Q: The target is a C_GCAxxG_C_C family protein from Butyricicoccus, and the binder is a nanobody.

Target sequence: MLKERATEYYNNGYNCAETIIRAANDEYRLGLTEEAMKLCGGFGGGMGCGKACGALCGGISAISAKLIDTKAHETPELRADCTRLVAAFNRILGDTECKNLKAKYYSGSGCLETVLLGCEALESVME

Starting nanobody: QVKLEESGGGSVQTGGSLRLTCAASGRTISDYVIGWFRQAPGKEREFVSGIIPGFDVTGYADSVKGRFTISRDNAKNTVDLQMNSLKPEDTAIYYCAAQEYDDQPLTARFFAYWGQGTQVTVSS

Predicted structure:
């Protein structure tokens, strides 16, 4: 299950973005290599500045990996599915900015609650 | 390397208060996520409270919410833990710890820098 996979990765020291892409890679069999998944590492901590949530960016990356064959603009469903993810993320979590989400969900488990709610949003799109 | 030193521990009666101070040297404390952990005899080290300096976000273990307050003083390069309404269950060695990343769990294994600990004893 996506949330269980994400919990394991997060608790092993992966950041929010790494956690989501790795859990999604396993759950949805995206075929991503270690080299490809490293690209998500920089999205942690809201891209280092509290902006776009790393869990959201990991989800966008998962949708890209699932749908894109060669070019993004030759992938008709890509923008619609990414828009759906952002909408679901806003509906479920109430914000997309790392700093605001930390104020709302940060706890003794770090950002795990944000990650798990992000998994819920991603599942709603990947179904 | 950042060096961390705890102070302010001691003995108090149930219902009393103590203020712990974590002083940093070698580096600026505001560059780190600072956590307070505690270890009672025969138990594992557990998270008590943490602060993310860049966002002024604080976190607390459920067992201390409403009783403990974490705060930062950048001018003194310290992080304090105000402990009110203390209970015998709060008796432990309290440790200050630091990690560089604000997107990792607040579990002890991810904290790289540790103070020596300060004893807090709460009597009936």
């Amino acid at each position: 299950m996506l949330k269980e996979r994400a919990t394991e990765y997060y608790n092993n020291g992966y950041n929010c973005a790494e956690t989501i892409i790795r859990a999604a890679n396993d759950e949805y069999r995206l075929g991503l290599t270690e080299e490809a998944m490293k690209l998500c590492g920089g999205f942690g901590g809201g891209m280092g500045c509290g902006k776009a949530c790393g869990a959201l960016c990991g989800g966008i990356s998962a949708i890209s990996a699932k749908l894109i064959d060669t070019k993004a603009h030759e992938t008709p469903e890509l923008r619609a599915d990414c828009t759906r993810l952002v909408a679901a993320f806003n509906r479920i979590l109430g914000d997309t900015e790392c700093k605001n989400l930390k104020a709302k969900y940060y706890s003794g488990s770090g950002c795990l609650e944000t990650v798990l709610l992000g998994c819920e949003a991603l599942e709603s799109v990947m179904e | 390397q950042v060096k961390l030193e705890e102070s302010g521990g001691g003995s108090v009666q149930t219902g009393g208060s103590l203020r712990l101070t974590c002083a940093a040297s070698g580096r600026t404390i505001s560059d780190y996520v600072i956590g307070w952990f505690r270890q009672a005899p025969g138990k594992e080290r557990e998270f008590v409270s943490g602060i993310i300096p860049g966002f002024d976000v604080t976190g607390y273990a459920d067992s201390v919410k409403g009783r403990f307050t974490i705060s930062r003083d950048n001018a003194k390069n310290t992080v304090d833990l105000q402990m009110n309404s203390l209970k015998p269950e709060d008796t432990a060695i309290y440790y200050c710890a630091a990690q560089e990343y604000d997107d990792q769990p607040l579990t002890a294994r991810f904290f790289a820098y540790w103070g020596q600990g300060t004893q807090v004893t709460v009597s009936s």

What is the site like?

A: It spans helices and loops, including target Y10, N11 and N15, the glycines G44 and G45, the lysines K99 and K102, and a loop carrying Y106. Numbering runs sequentially along each chain, without an antibody scheme. All structures and outcomes here are computed predictions, not laboratory measurements.

Q: What does Q99V do in the nanobody's CDR3?

A: Predicted affinity stays about the same. A polar amide gives way to a small hydrophobic branch, but neither version can be placed reliably on the target, so there are no contacts to compare. The starting design remains the baseline, the best so far, on which each variant is built.

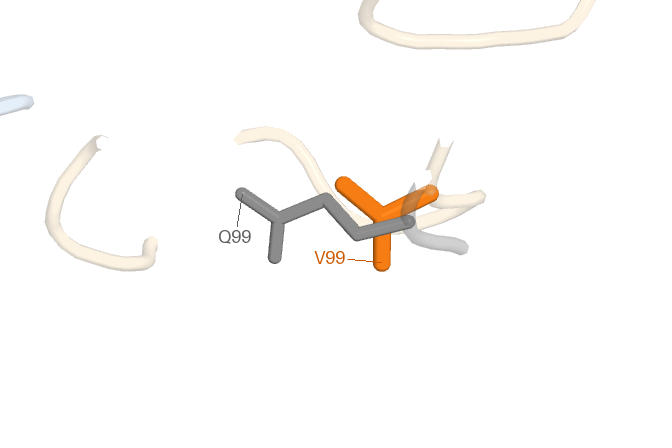
Q99V, with no target residue near enough to draw; close-ups show the old side chain in gray, the new one in orange and target residues in blue. Each close-up shows one of several predicted models, with close polar atoms joined by dashes; the text goes by what most predictions agree on, which may be fewer bonds.

Q: And D103N, further along that loop?

A: It ranks worse and is dropped. Asparagine keeps roughly the shape of aspartate without its negative charge. That suggests the charge is useful, though the pose is too uncertain to identify a partner.

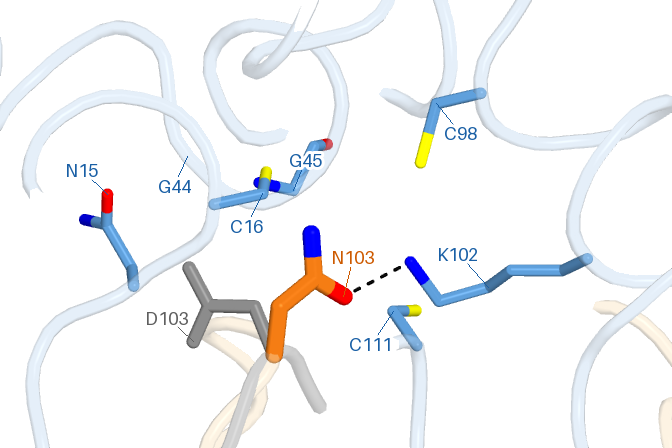
D103N with target N15, C16, G44, G45, C98, K102 and C111.

Q: How does P105F fare?

A: Predicted affinity decreases, so proline stays. Phenylalanine adds aromatic bulk and removes proline's restraint on the CDR3 backbone. Either could matter, and there is no dependable pose to distinguish them.

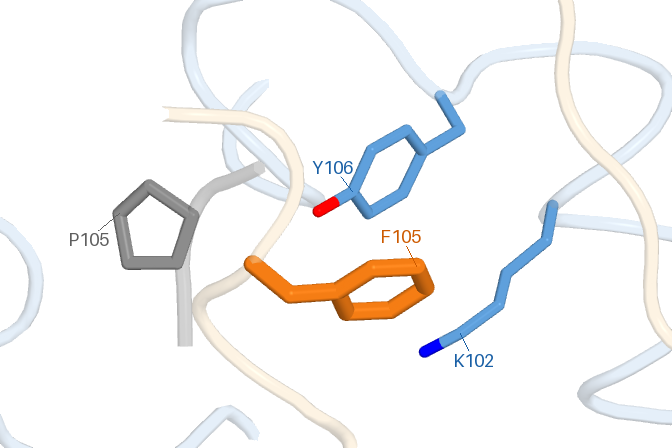
P105F, with the old binder laid onto the new pose, beside target K102 and Y106.

Q: What about phenylalanine one position earlier, Q104F?

A: This variant ranks about level with the baseline and is not kept. With either an amide or an aromatic ring here, the nanobody's placement remains unresolved.

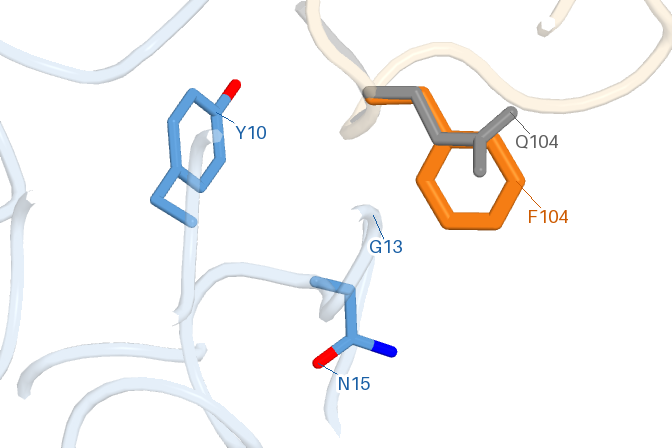
Q104F with target Y10, G13 and N15.

Q: What happens with D102Y+D103I?

A: The pair is expected to reduce affinity and is discarded. Both CDR3 aspartates become larger, uncharged residues. No trustworthy pose emerges, and the loss cannot be divided between the changes.

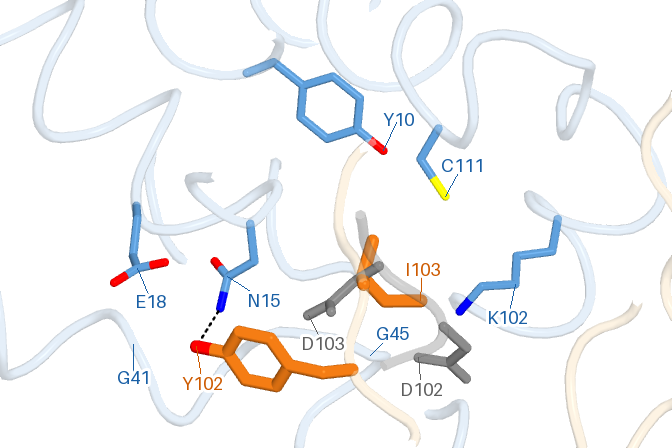
D102Y+D103I with target Y10, N15, E18, G41, G45, K102 and C111.

Q: And D102V alone?

A: It ranks worse, leaving the baseline as it is. Contacts are still uncertain, but this change isolates binder position 102 and suggests that a carboxylate suits it better than a hydrophobic branch.

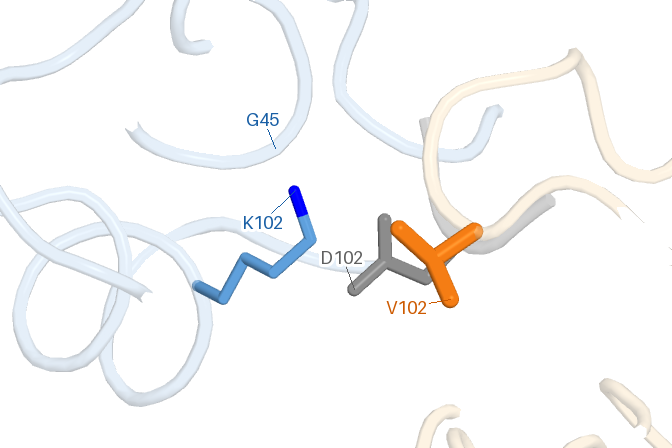
D102V with target G45 and K102.

Q: What comes of F55Y+Q104G+T107K?

A: Predicted affinity increases greatly, and this becomes the baseline. The previously unplaced nanobody now has a well-defined pose. In CDR2, Y55 lies against target K99 and K102, whose long side chains offer surface for an aromatic ring. In CDR3, the G104 backbone hydrogen-bonds to target Y10, and K107 rests against target N11. Glycine may let the loop bend or approach more closely, but the changes arrive together, so none can take the credit alone.

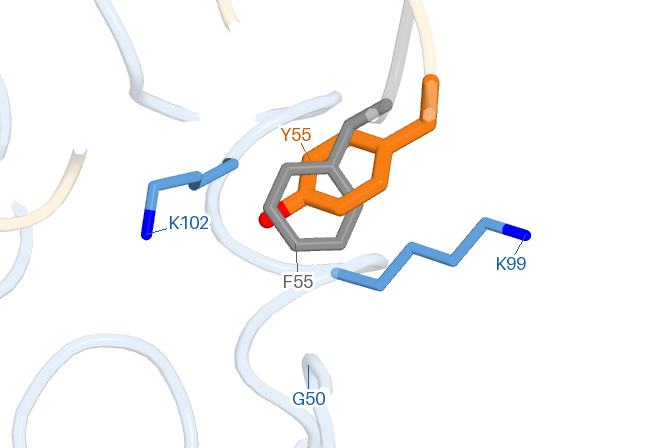
F55Y with target G50, K99 and K102.

Q: What does T58A do in CDR2?

A: It ranks better and is carried forward. Alanine removes threonine's hydroxyl and branching, yet both residues only graze target Y106. The contacts do not explain the gain.

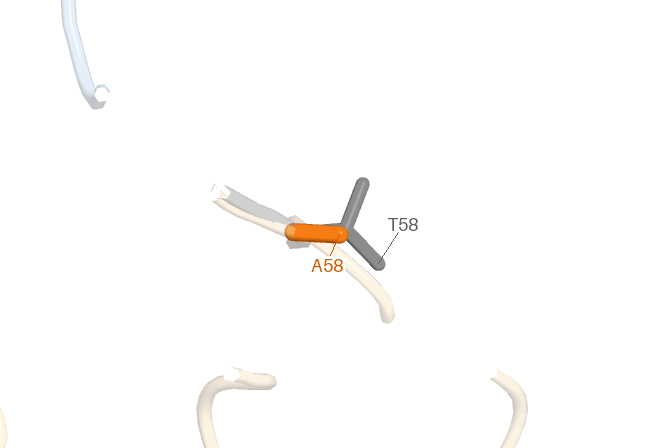
T58A, with no target residue close enough to draw.

Q: How about G59Q+P105T+L106V?

A: Predicted affinity decreases sharply, and the variant is set aside. In the baseline, CDR2's G59 just brushes target Y106, S107 and G108, while binder P105 sits against target Y10 and G13, and binder L106 against target Y106, G108 and G110. After the changes, no reliable pose remains. Target glycines leave backbone exposed for close packing, so losing the proline ring or shortening the leucine may spoil the fit. Glutamine could also crowd position 59.

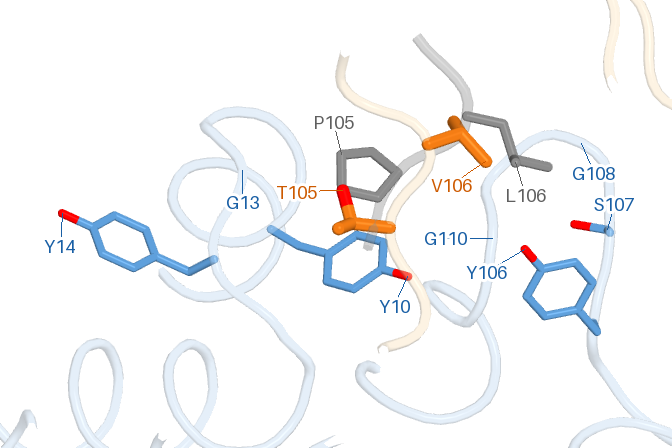
P105T+L106V with target Y10, G13, Y14, Y106, S107, G108 and G110.

Q: Where does I52F+D103E land?

A: It ranks far worse, so neither change is kept. Baseline I52, in CDR2, contacts target K102 and Y106. Binder D103 nestles against target N15, G44 and G45, hydrogen-bonding to N15 and the G45 backbone. Both replacements are larger, and the pose becomes uncertain. Glutamate keeps the charge but may overshoot those partners, while phenylalanine may not fit.

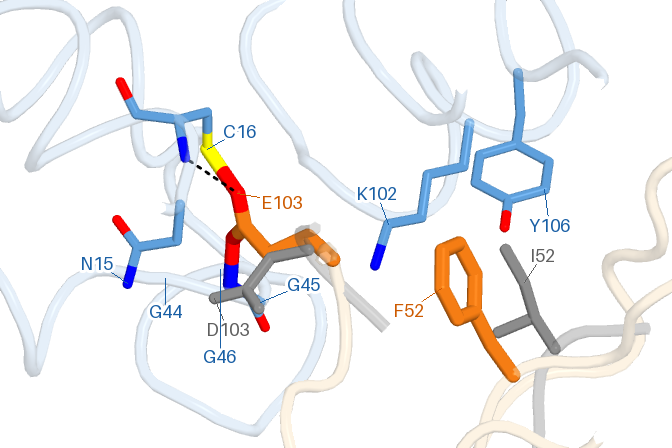
I52F+D103E with target N15, C16, G44, G45, G46, K102 and Y106.

Q: What is the effect of D102Q?

A: It is expected to reduce affinity greatly, and aspartate stays. Binder D102 lies against target K102, forms a salt bridge with it and hydrogen-bonds to it through its own backbone. With neutral, longer glutamine, the nanobody loses its defined placement. Loss of the charge pairing is a likely reason, consistent with D102V.

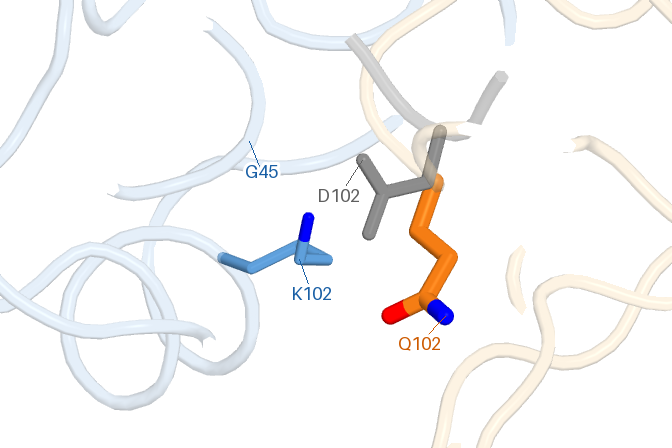
D102Q with target G45 and K102.

Q: And I52V+E100V+R109E?

A: Predicted affinity is essentially unchanged, and the baseline stands. V52 keeps isoleucine's contacts with target K102 and Y106, and binder position 100 has no consistent contact either way. E109 loses the hydrogen bond that R109 makes to the target N11 backbone, but binder K107 gains one there, possibly compensating. Binder V57 also loses contact with target A103. The individual effects may be small or may cancel.

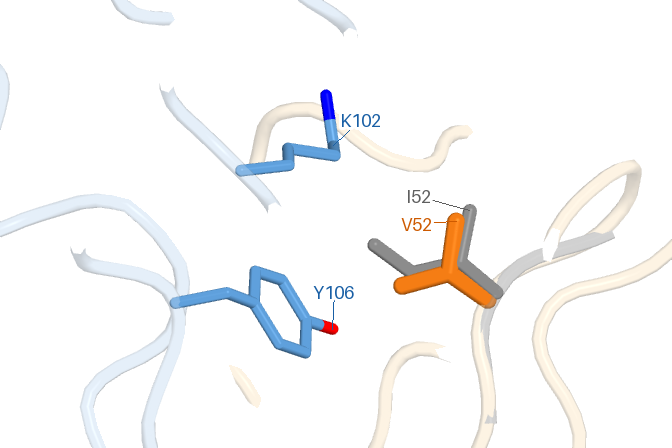
I52V with target K102 and Y106.

Q: What does V33L+D102L+D103Y give?

A: The variant ranks far worse and is dropped. V33, in CDR1, only skims target Y106, whereas the aspartates supply the salt bridge to target K102 and the hydrogen bonds to target N15 and G45. The new pose is unreliable. Replacing those short acids with leucine and tyrosine is the plausible cause, though V33L may contribute.

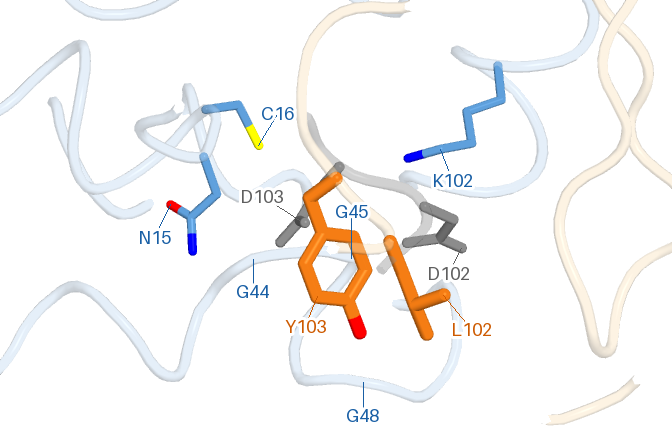
D102L+D103Y with target N15, C16, G44, G45, G48 and K102.

Q: How does D102E+D103Q+P105H compare?

A: Predicted affinity decreases steeply, so the baseline holds. The acid facing target K102 lengthens, the one facing target N15 and G45 becomes a longer amide, and histidine replaces the proline against target Y10 and G13. The nanobody can no longer be placed with confidence. Keeping this stretch polar appears insufficient, although no single change is isolated.

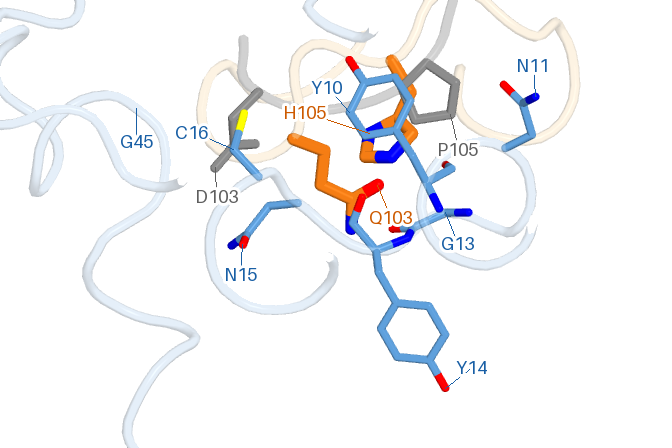
D103Q+P105H, with the variant laid onto the earlier design's pose, beside target Y10, N11, G13, Y14, N15, C16 and G45.

Q: What about G104E by itself?

A: It ranks far worse, and glycine is retained. The backbone hydrogen bond to target Y10 disappears, leaving glutamate in glancing contact with target Y10 and G13. Its neighbors are affected too: binder D102 loses its backbone hydrogen bond to target K102, and D103 its hydrogen bond to target N15, although P105 gains contact with target N11. This suggests that the loop needs glycine's small size or backbone freedom to seat properly.

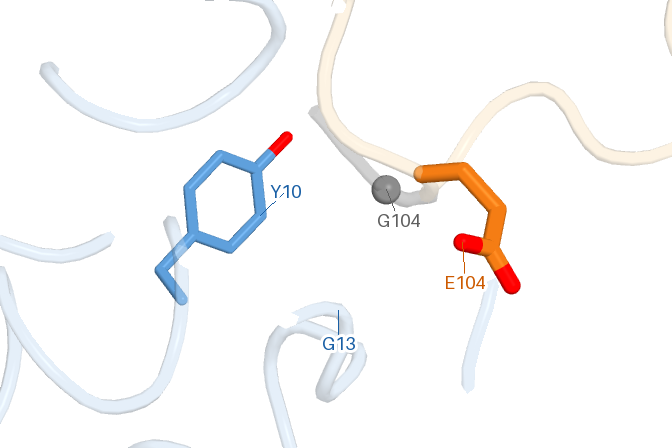
G104E with target Y10 and G13.

Q: And D103N+G104A+R109V?

A: These changes are expected to reduce affinity substantially and are not adopted. N103 gives up aspartate's contacts with target N15, G44 and G45, instead making a backbone hydrogen bond to target Y10. A104 merely brushes that tyrosine, where glycine hydrogen-bonds to it. V109 lacks arginine's bond to the target N11 backbone, and binder K107 also comes away from N11. The losses fit the earlier D103N and G104E results, but each change's share is unknown.

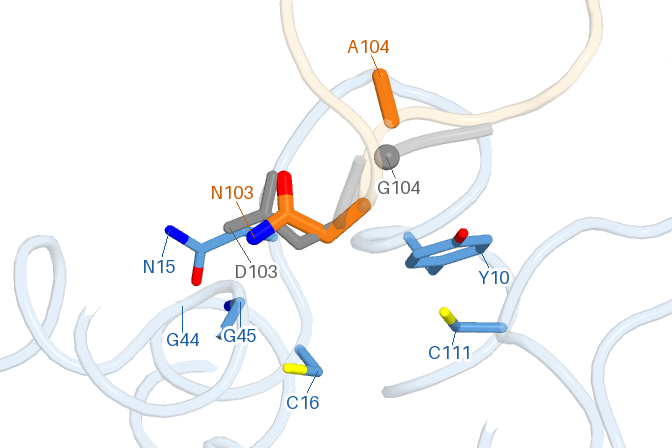
D103N+G104A with target Y10, N15, C16, G44, G45 and C111.

Q: What happens with I52V+G54R in CDR2?

A: Predicted affinity increases greatly, making this the baseline. The smaller V52 keeps contact with target Y106 but not K102, and position 54 has no persistent target contact as either glycine or arginine. In CDR3, D103 gains a backbone hydrogen bond to target Y10 while losing its hydrogen bond to target N15, and P105 gains contact with target N11. Binder V57 no longer rests on target A103.

The nanobody may settle a little differently, but these exchanges do not clearly explain so large a gain. I52V also appears in the earlier neutral variant, which hints at a role for G54R, yet neither change is seen alone.

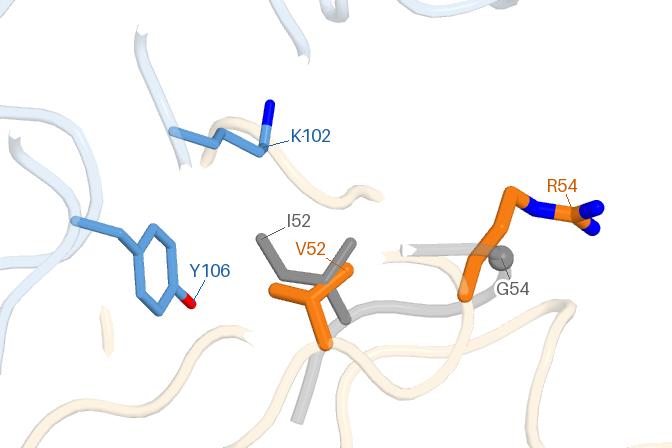
I52V+G54R with target K102 and Y106.

Q: What does A112D do?

A: It ranks about the same and is not carried forward. Neither alanine nor aspartate at this CDR3 position makes lasting contact with the target, so the added charge has no evident partner there.

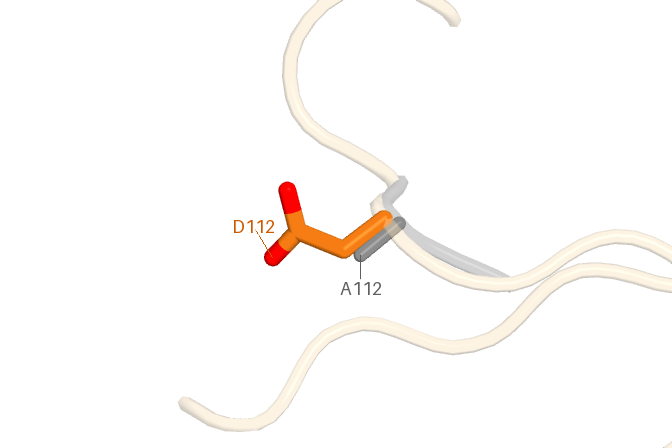
A112D, with no target residue close enough to draw.

Q: Which design is best overall?

A: The one carrying I52V+G54R+F55Y+T58A+Q104G+T107K. It ranks far better than the start and has a confidently predicted interface.

Final nanobody: QVKLEESGGGSVQTGGSLRLTCAASGRTISDYVIGWFRQAPGKEREFVSGIVPRYDVAGYADSVKGRFTISRDNAKNTVDLQMNSLKPEDTAIYYCAAQEYDDGPLKARFFAYWGQGTQVTVSS

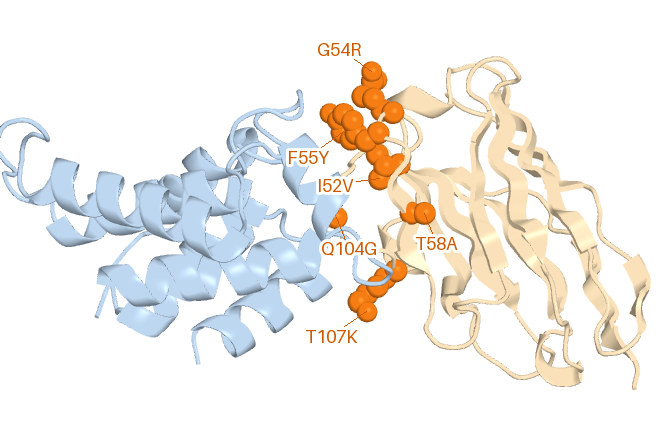
The whole final complex, with the target pale blue, the binder pale orange and side chains that differ from the start as orange spheres.

Q: What does this target want from a binder?

A: The predictions favor a CDR3 with short acids followed by a compact glycine and proline. Binder D102 pairs with target K102, D103 fits against target N15, G44 and G45, and the backbones of D103 and G104 hydrogen-bond to target Y10. Nonpolar side chains extend the interface: binder P105 against target Y10, N11 and G13, L106 against target Y106, G108 and G110, and F110 against target N12 and G13. The long, basic K107 and R109 reach target N11, though R109 is replaceable in one combination.

In CDR2, the favored design has aromatic Y55 against target K99 and K102, with small hydrophobic V52 and V57 against target Y106. It also carries A58 and R54, whose roles the contacts leave unexplained. Framework F47 meets target G108, but like V57 and F110 it is never varied.

The predictions argue against removing the charge at binder position 102 or 103, or putting glutamate at 104. With less certainty, because those changes come in combinations, they also disfavor lengthening the acids, enlarging position 52 or shortening L106. Every replacement of P105 belongs to a variant that ranks worse, so the predictions favor keeping the stretch from D102 to L106 intact.